User: An exposed phenylalanine stands out in this site on a DUF2795 domain-containing protein from Streptosporangiales. How does my 81-residue minibinder meet that surface?

Target sequence: MAQASFIEVQKFLSGVDYPASKEQLVQHAKSKGADKQAMEALEALPDQEYDGPNKVSQAVAKSS

Starting binder: PSPAEVFSSIFDRFAARLEALDDEKEMKRAWDDFEDDMLDAYDDLKDRGLDDMLDSIFTNIIFKGWNYYTAVVKRKRAANQ

The predicted pose of the binder on its target:
Amino acid sequence: MAQASFIEVQKFLSGVDYPASKEQLVQHAKSKGADKQAMEALEALPDQEYDGPNKVSQAVAKSS
Amino acid sequence: PSPAEVFSSIFDRFAARLEALDDEKEMKRAWDDFEDDMLDAYDDLKDRGLDDMLDSIFTNIIFKGWNYYTAVVKRKRAANQ
């Protein structure tokens, strides 16, 4: 399974209102037309509150 | 200009714009525009083959921008209390 980078995920998270749940990130990315790889990376994130793109980046790195 | 200079210029414009604003909705729009500008520049630099360290520089400037944005919003909220 190819791993999406933070930047590939960030492309589909622009405009997110932080703080955001994993579910809110997934829905926002879906509305932005996120590809399968980006959606899989977001679905693999821990169920937690994300208070900014820094925390998302940390979570993406840990899920790799 | 180098990728670092491109991204830093985008940050500098964002920082100046943000400091001039007091309305949080306008400040959020400034942040959203900064994100979009960064992503547009990233795609442009990548298309030109300027790949070296591009991801790390982009990521560092996004984090710098977010940390700055949240600090300014917090500071201006305190000033308005």

Advisor: The binder's third helix lies against target Phe6, Ile7 and the region around Pro53, while its second helix runs along the stretch from target Ile7 to Asp17. All structures and outcomes here come from computer prediction, with nothing measured. Each mutant is compared with the parent, meaning the best binder so far.

User: In the third helix, Ile62 touches target Pro53, and Phe63 touches target Phe6, Asn54 and Ser57. What happens with isoleucine 62 to phenylalanine and phenylalanine 63 to leucine?

Advisor: Predicted affinity is much higher, and this mutant becomes the parent. Phe62 reaches target Phe6 and Gln10 as well as Pro53, while Leu63 rests on target Pro53 and Asn54. A ring at 62 probably bridges the two sides of the site, although the replacements cannot be credited separately.

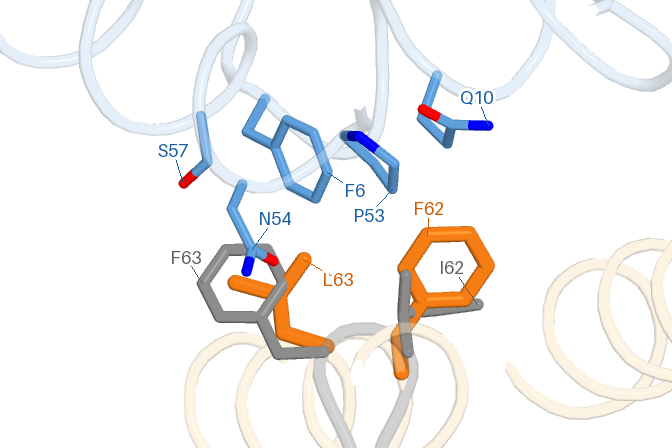
Isoleucine 62 to phenylalanine and phenylalanine 63 to leucine, with old side chains gray, new ones orange, and target Phe6, Gln10, Pro53 and Asn54 blue. In every panel, a dashed line is a polar contact in that particular model; the text goes by what most predictions agree on, which may be fewer bonds.

User: What about phenylalanine 62 to leucine and leucine 63 to asparagine at those same contacts, plus methionine 53 to glycine in a binder loop with no lasting target contact?

Advisor: This mutant comes out behind in the prediction. Leu62 keeps target Phe6 and Gln10, and Asn63 keeps target Asn54, but both lose target Pro53. Binder Trp31 picks up that proline and Trp66 adds target Asn54, apparently without making up the difference. The glycine may also loosen the loop.

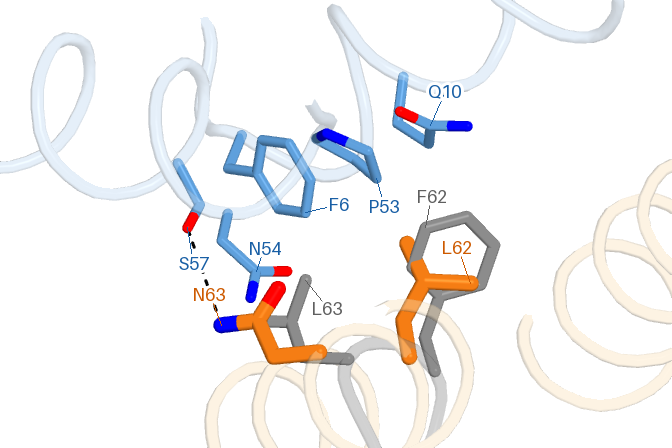
Phenylalanine 62 to leucine and leucine 63 to asparagine, beside target Phe6, Gln10, Pro53 and Asn54.

User: Lys28 forms a salt bridge with target Asp17, Trp66 covers target Tyr18, Gly52 and Pro53, and Asn67 hydrogen-bonds to target Asn54. How do lysine 28 to histidine, tryptophan 66 to tyrosine and asparagine 67 to leucine fare?

Advisor: Together they are expected to reduce affinity, so the parent stays. Each keeps its partners, but His28 offers a hydrogen bond in place of the salt bridge, and Leu67 meets target Asn54 without one. Weaker polar pairing may be the cost, as may the smaller ring at 66.

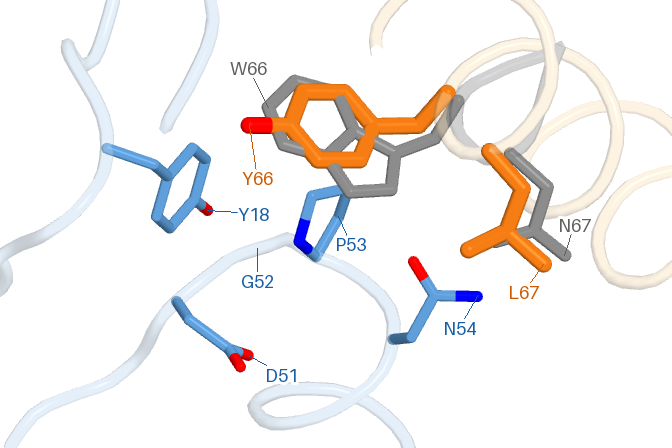
Tryptophan 66 to tyrosine and asparagine 67 to leucine, near target Tyr18, Gly52, Pro53 and Asn54.

User: Phe58, in the third helix, leans on target Ile7. What does phenylalanine 58 to isoleucine do?

Advisor: It brings a predicted loss and is dropped. Ile58 still touches target Ile7, now joined by binder Leu39. Binder Asp55 gains a hydrogen bond to target Ser5 but also sits close to the like charge of target Glu8. The smaller side chain may let the helices settle less favorably.

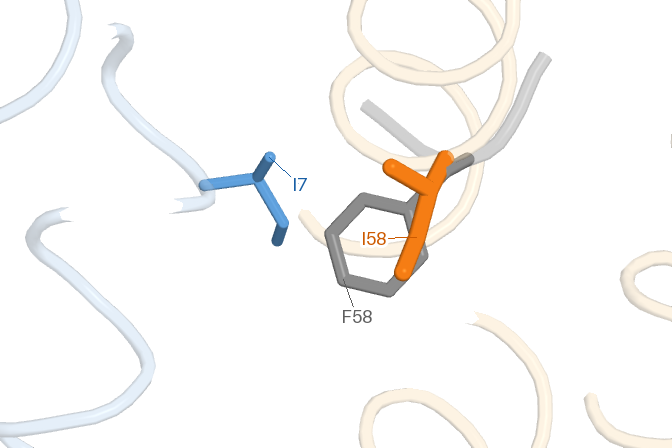
Phenylalanine 58 to isoleucine, next to target Ile7.

User: Asp32, in the second helix, only grazes target Gly15. And aspartate 32 to asparagine?

Advisor: That replacement is predicted to be advantageous and joins the parent. Asn32 grazes the glycine just as lightly, so contacts do not explain the gain. Removing a negative charge from an acidic stretch of the binder might ease repulsion.

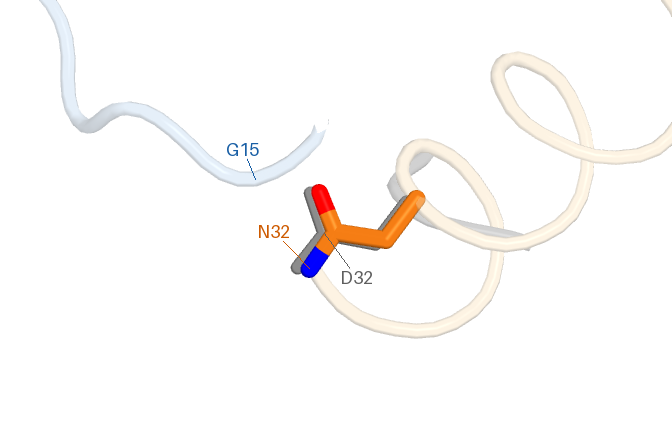
Aspartate 32 to asparagine, beside target Gly15.

User: Thr59 sits against target Phe6, and Trp66 against target Tyr18, Gly52 and Pro53. What follows from threonine 59 to aspartate with tryptophan 66 to methionine?

Advisor: Predicted affinity is far lower, and the parent stands. The binder cannot be placed reliably on the target, so the new contacts are unknown. A charge beside a hydrophobic patch and the loss of a broad ring are both plausible causes.

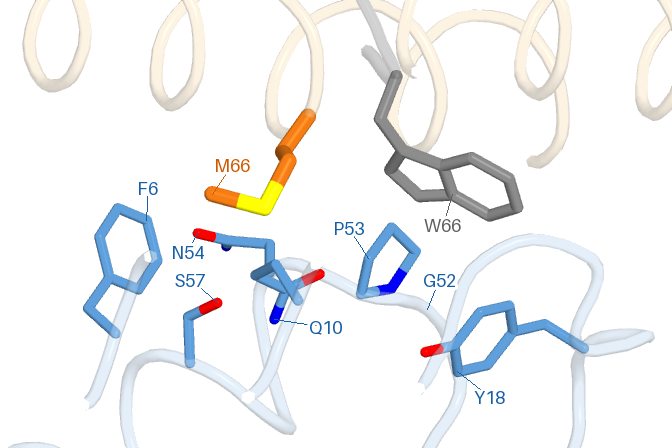
Tryptophan 66 to methionine, with target residues including Tyr18, Gly52 and Pro53.

User: Leu45 is in the second helix and has no regular partner on the target. How about leucine 45 to phenylalanine?

Advisor: The prediction is about level, and the parent keeps leucine. Phe45 finds no partner either, so its extra surface presumably adds nothing to the interface.

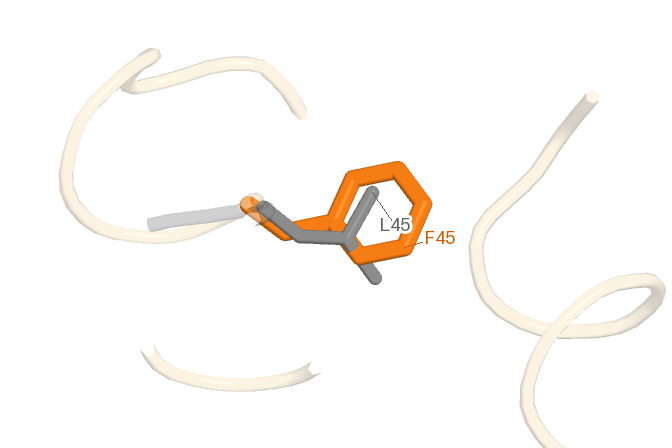
Leucine 45 to phenylalanine, with no target residue near enough to show.

User: And leucine 50 to methionine, at a loop position that also lacks steady contact?

Advisor: Predicted affinity is essentially unchanged, so it is not carried forward. Met50 stays off the target, and the loop seems to accept either hydrophobic side chain.

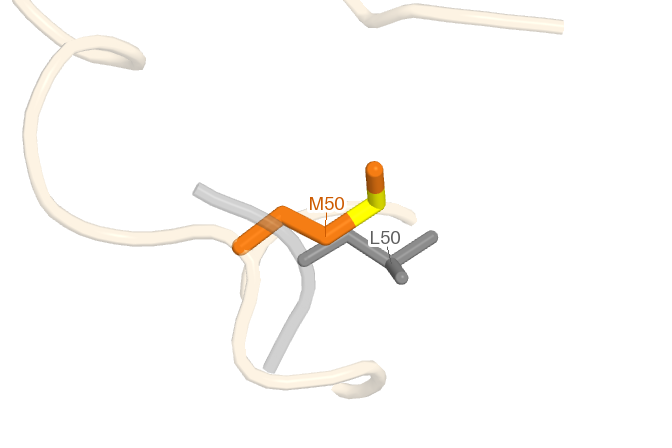
Leucine 50 to methionine, with no target residue in range.

User: Asn60 lies among the third helix's contact residues but does not engage the target. What about asparagine 60 to alanine?

Advisor: It is predicted to be tolerated, without a gain that would change the parent. Ala60 makes no stable contact. Successive helix residues point in different directions, so a neighbor of the interface can probably matter little.

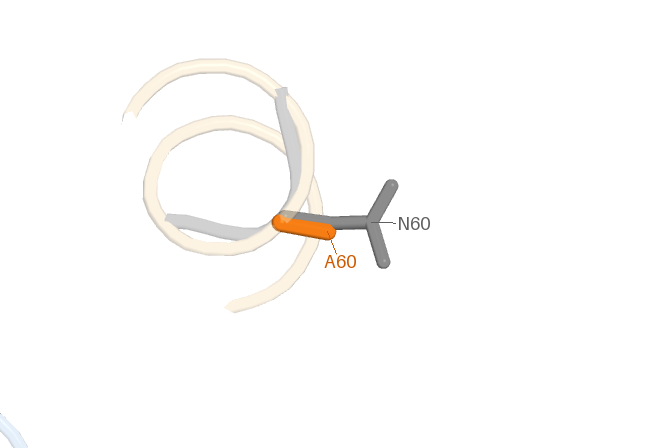
Asparagine 60 to alanine, without any target residue close by.

User: Phe62 spans target Phe6, Gln10 and Pro53, Leu63 meets target Pro53 and Asn54, and Lys74 has no steady partner. What of phenylalanine 62 to leucine, leucine 63 to methionine and lysine 74 to arginine?

Advisor: Predicted affinity is lower, and none is kept. Leu62 again falls short of target Pro53, although Met63 touches target Phe6, Pro53 and Asn54, and binder Trp31 reaches the proline too. Arg74 stays off the target. Both mutants carrying Leu62 trail, which suggests that neighbors cannot readily stand in for the ring.

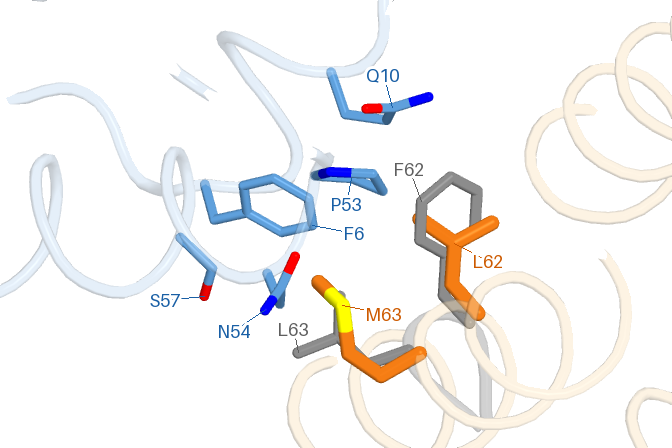
Phenylalanine 62 to leucine and leucine 63 to methionine, near target Phe6, Gln10, Pro53 and Asn54.

User: Binder Asp23 sits in a loop without lasting target contact. Does aspartate 23 to serine change anything?

Advisor: The mutant comes out about even in the prediction, leaving the parent as it is. Ser23 is no more engaged, and this charge seems to matter little.

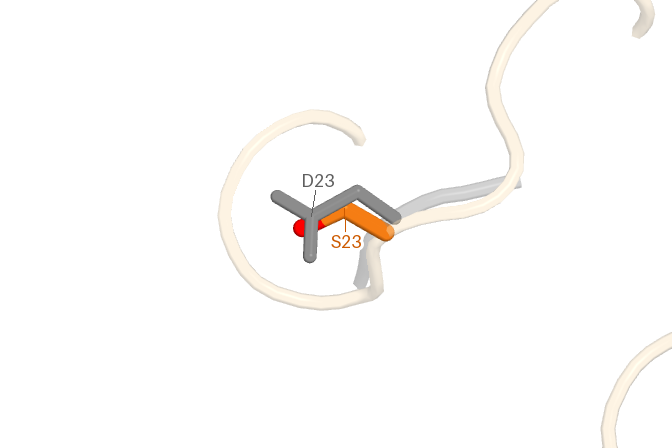
Aspartate 23 to serine, with no target residue close enough to draw.

User: In the second helix, Asn32 brushes target Gly15, and Leu39 lies on target Gln10 and Lys11. Glu35 touches target Ser14 and hydrogen-bonds to target Gln10 and the Gly15 backbone. What happens with asparagine 32 to isoleucine, glutamate 35 to aspartate and leucine 39 to alanine?

Advisor: The predicted loss is large, so the parent remains. Asp35 hydrogen-bonds to target Ser14 but loses both original bonds, probably because it is one carbon shorter. Ile32 and Ala39 have no steady contacts, and the salt bridge from binder Asp43 to target Lys11 disappears. Much of this helix's hold appears to go at once.

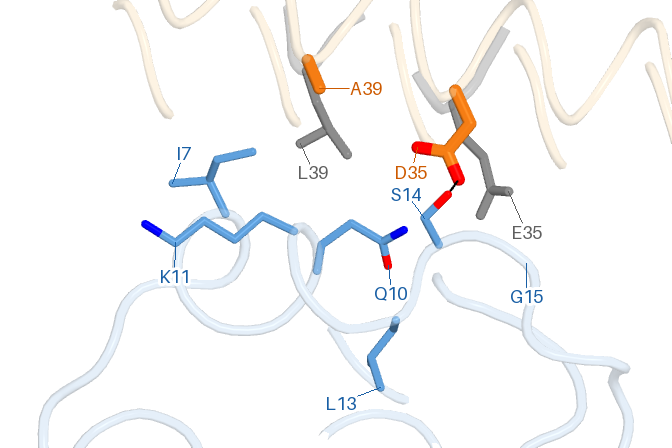
Glutamate 35 to aspartate and leucine 39 to alanine, facing target Gln10, Lys11, Ser14 and Gly15.

User: Take Asn32 by target Gly15, Tyr42 on target Ile7, and Phe62 across target Phe6, Gln10 and Pro53. How do asparagine 32 to lysine, tyrosine 42 to phenylalanine and phenylalanine 62 to histidine compare?

Advisor: They are expected to reduce affinity sharply and are set aside. All three keep their partners, but binder Leu63 loses target Pro53, and binder Asp43 loses its bridge to target Lys11. The more polar histidine may suit this largely hydrophobic spot poorly, though the other replacements could contribute.

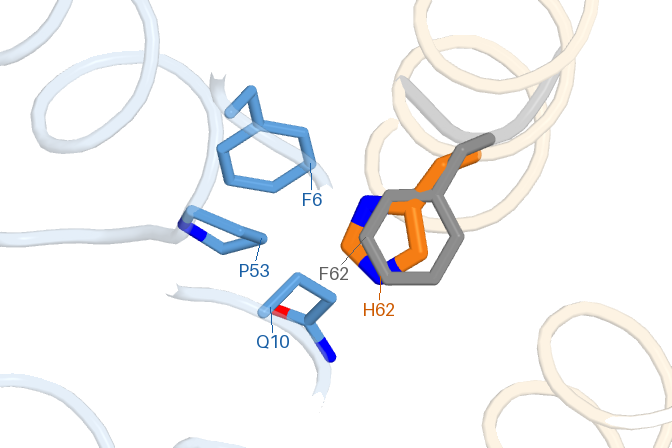
Phenylalanine 62 to histidine, among target Phe6, Gln10 and Pro53.

User: With Glu35 bonded to target Gln10 and Gly15, and Phe62 in that same spot, what about glutamate 35 to aspartate plus phenylalanine 62 to tryptophan?

Advisor: This pair falls far behind in the prediction and is not kept. Asp35 bonds only to target Ser14, which loses its bond to binder Asp36. Trp62 retains the phenylalanine's partners, but Leu39 leaves target Gln10 and Thr59 leaves target Phe6. The acid may be too short and the ring too bulky.

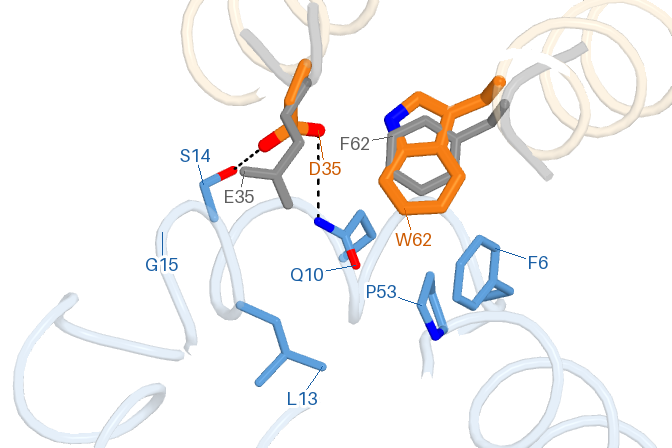
Glutamate 35 to aspartate and phenylalanine 62 to tryptophan, with target Phe6, Gln10, Ser14, Gly15 and Pro53.

User: Thr59 touches target Phe6, Leu63 target Pro53 and Asn54, and Trp66 target Tyr18, Gly52 and Pro53. What comes of threonine 59 to tyrosine, leucine 63 to alanine and tryptophan 66 to tyrosine?

Advisor: The combination is predicted to be severely damaging, and the parent holds. Tyr59 stays on target Phe6, but Ala63 loses the proline and scarcely reaches target Asn54. Tyr66 gives up target Tyr18 while bonding to the backbone of target Asp51. Lost packing probably outweighs the added hydrogen bonding.

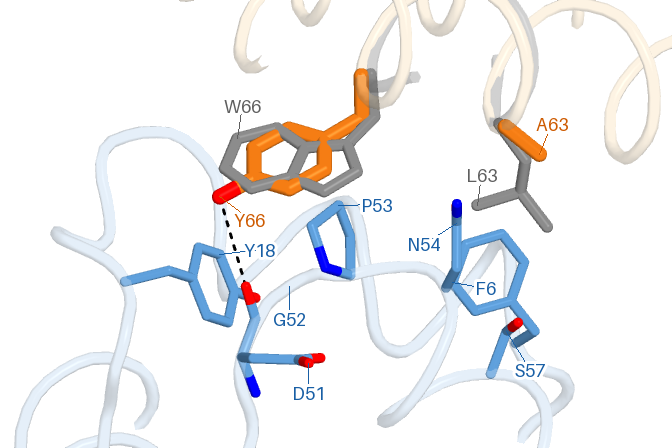
Leucine 63 to alanine and tryptophan 66 to tyrosine, beside target Tyr18, Asp51, Pro53 and Asn54.

User: What about glutamate 35 to proline alone, where the glutamate meets target Gln10, Ser14 and Gly15?

Advisor: Predicted affinity is much lower, so glutamate stays. Pro35 only skims target Gln10 and Ser14, and both hydrogen bonds vanish. Binder Leu39 also loses target Gln10, and binder Asp43 its salt bridge. Proline lacks the backbone hydrogen a helix relies on, so distortion may compound the missing bonds.

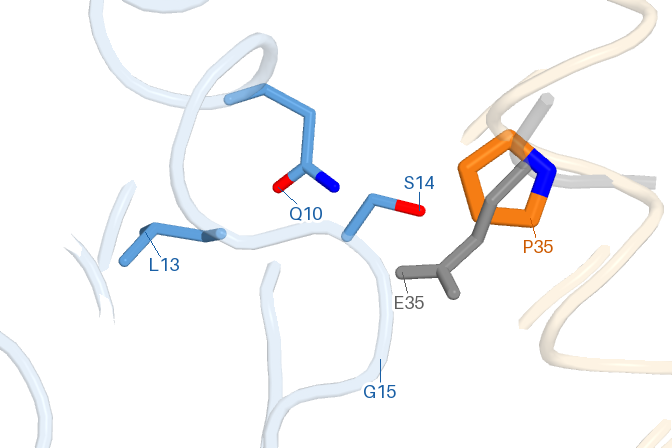
Glutamate 35 to proline, near target Gln10, Leu13, Ser14 and Gly15.

User: Binder Asp47, in the second helix, and binder Asp51, in the following loop, have no steady target contacts, while Thr59 touches target Phe6. How do aspartate 47 to alanine, aspartate 51 to threonine and threonine 59 to valine do?

Advisor: This mutant comes out ahead in the prediction and becomes the parent. Val59 rests against target Ile7 instead of Phe6, and the other two remain off the target. Valine has a methyl where threonine has a hydroxyl, which plausibly suits this hydrophobic patch, but shedding two negative charges may also help.

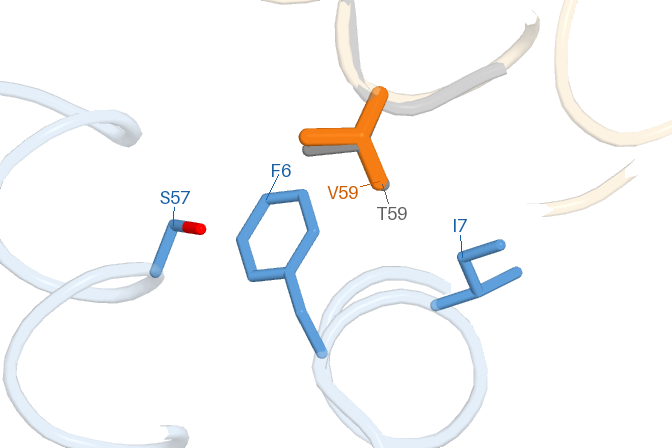
Threonine 59 to valine, beside target Phe6, Ile7 and Ser57.

User: Asn32 now lightly brushes target Ser14 and Gly15. What does asparagine 32 to threonine give?

Advisor: There is no appreciable predicted change, and asparagine is retained. Thr32 makes the same faint contacts, so either small, neutral polar residue seems to serve at this edge.

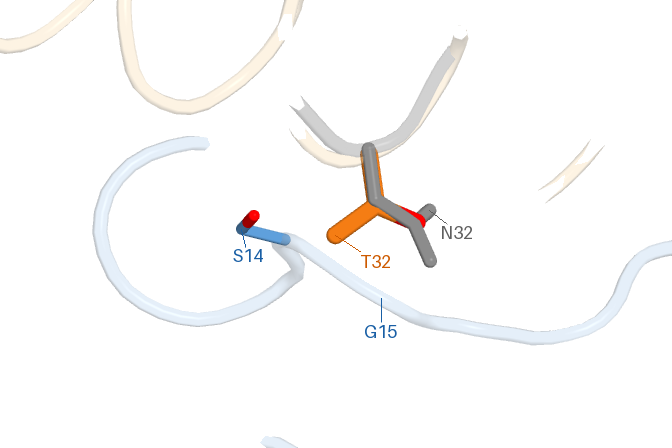
Asparagine 32 to threonine, next to target Ser14 and Gly15.

User: Leu39 lies against target Gln10 and Lys11, and Val59 against target Ile7. What about leucine 39 to glycine with valine 59 to aspartate?

Advisor: A large predicted loss follows, and neither is adopted. Gly39 has no lasting contact, Asp59 sits against target Phe6, and binder Asp55 loses target Ile7. Glycine removes packing and tends to weaken helices, while aspartate puts a charge against a nonpolar ring, so either could be responsible.

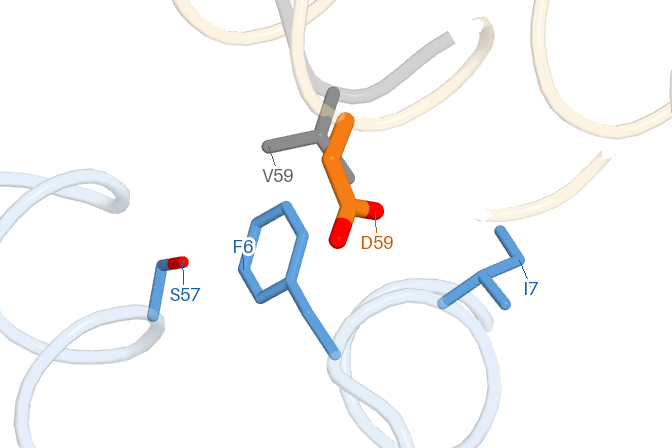
Valine 59 to aspartate, near target Phe6, Ile7 and Ser57.

User: Which design is best overall?

Advisor: The current parent, whose predicted affinity is far higher than the starting binder's and whose interface is modelled with confidence. It carries aspartate 32 to asparagine, aspartate 47 to alanine, aspartate 51 to threonine, threonine 59 to valine, isoleucine 62 to phenylalanine and phenylalanine 63 to leucine.

Final binder: PSPAEVFSSIFDRFAARLEALDDEKEMKRAWNDFEDDMLDAYDDLKARGLTDMLDSIFVNIFLKGWNYYTAVVKRKRAANQ

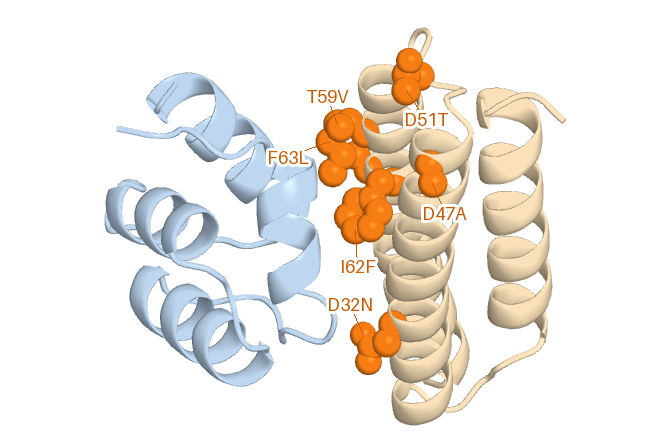
The whole final complex, with the target pale blue, the binder pale orange and side chains that differ from the start as orange spheres.

User: So what does this target want from a binder?

Advisor: The predictions favor a hydrophobic face on the third helix. Phe58 and Val59 cover target Ile7, Phe62 spans target Phe6, Gln10 and Pro53, Leu63 meets target Pro53 and Asn54, and Trp66 lies over target Tyr18, Gly52 and Pro53. Of these positions only 58 is varied alone, so the other preferences are inferred from combinations.

On the second helix, they favor side chains with reach: Glu35 for hydrogen bonds to target Gln10 and the Gly15 backbone, and Leu39 for packing against target Gln10 and Lys11. Salt bridges flank these, from Lys28 to target Asp17 and from Asp43 to target Lys11. Position 32 does best with neutral asparagine or threonine, while the single replacements at 23, 45, 50 and 60 make little predicted difference.

The predictions argue against proline at 35 and isoleucine at 58. With less certainty about each individual cause, they also disfavor aspartate at 35 or 59, very small residues at 39 or 63, smaller substitutes for Trp66, and leucine, histidine or tryptophan in place of Phe62.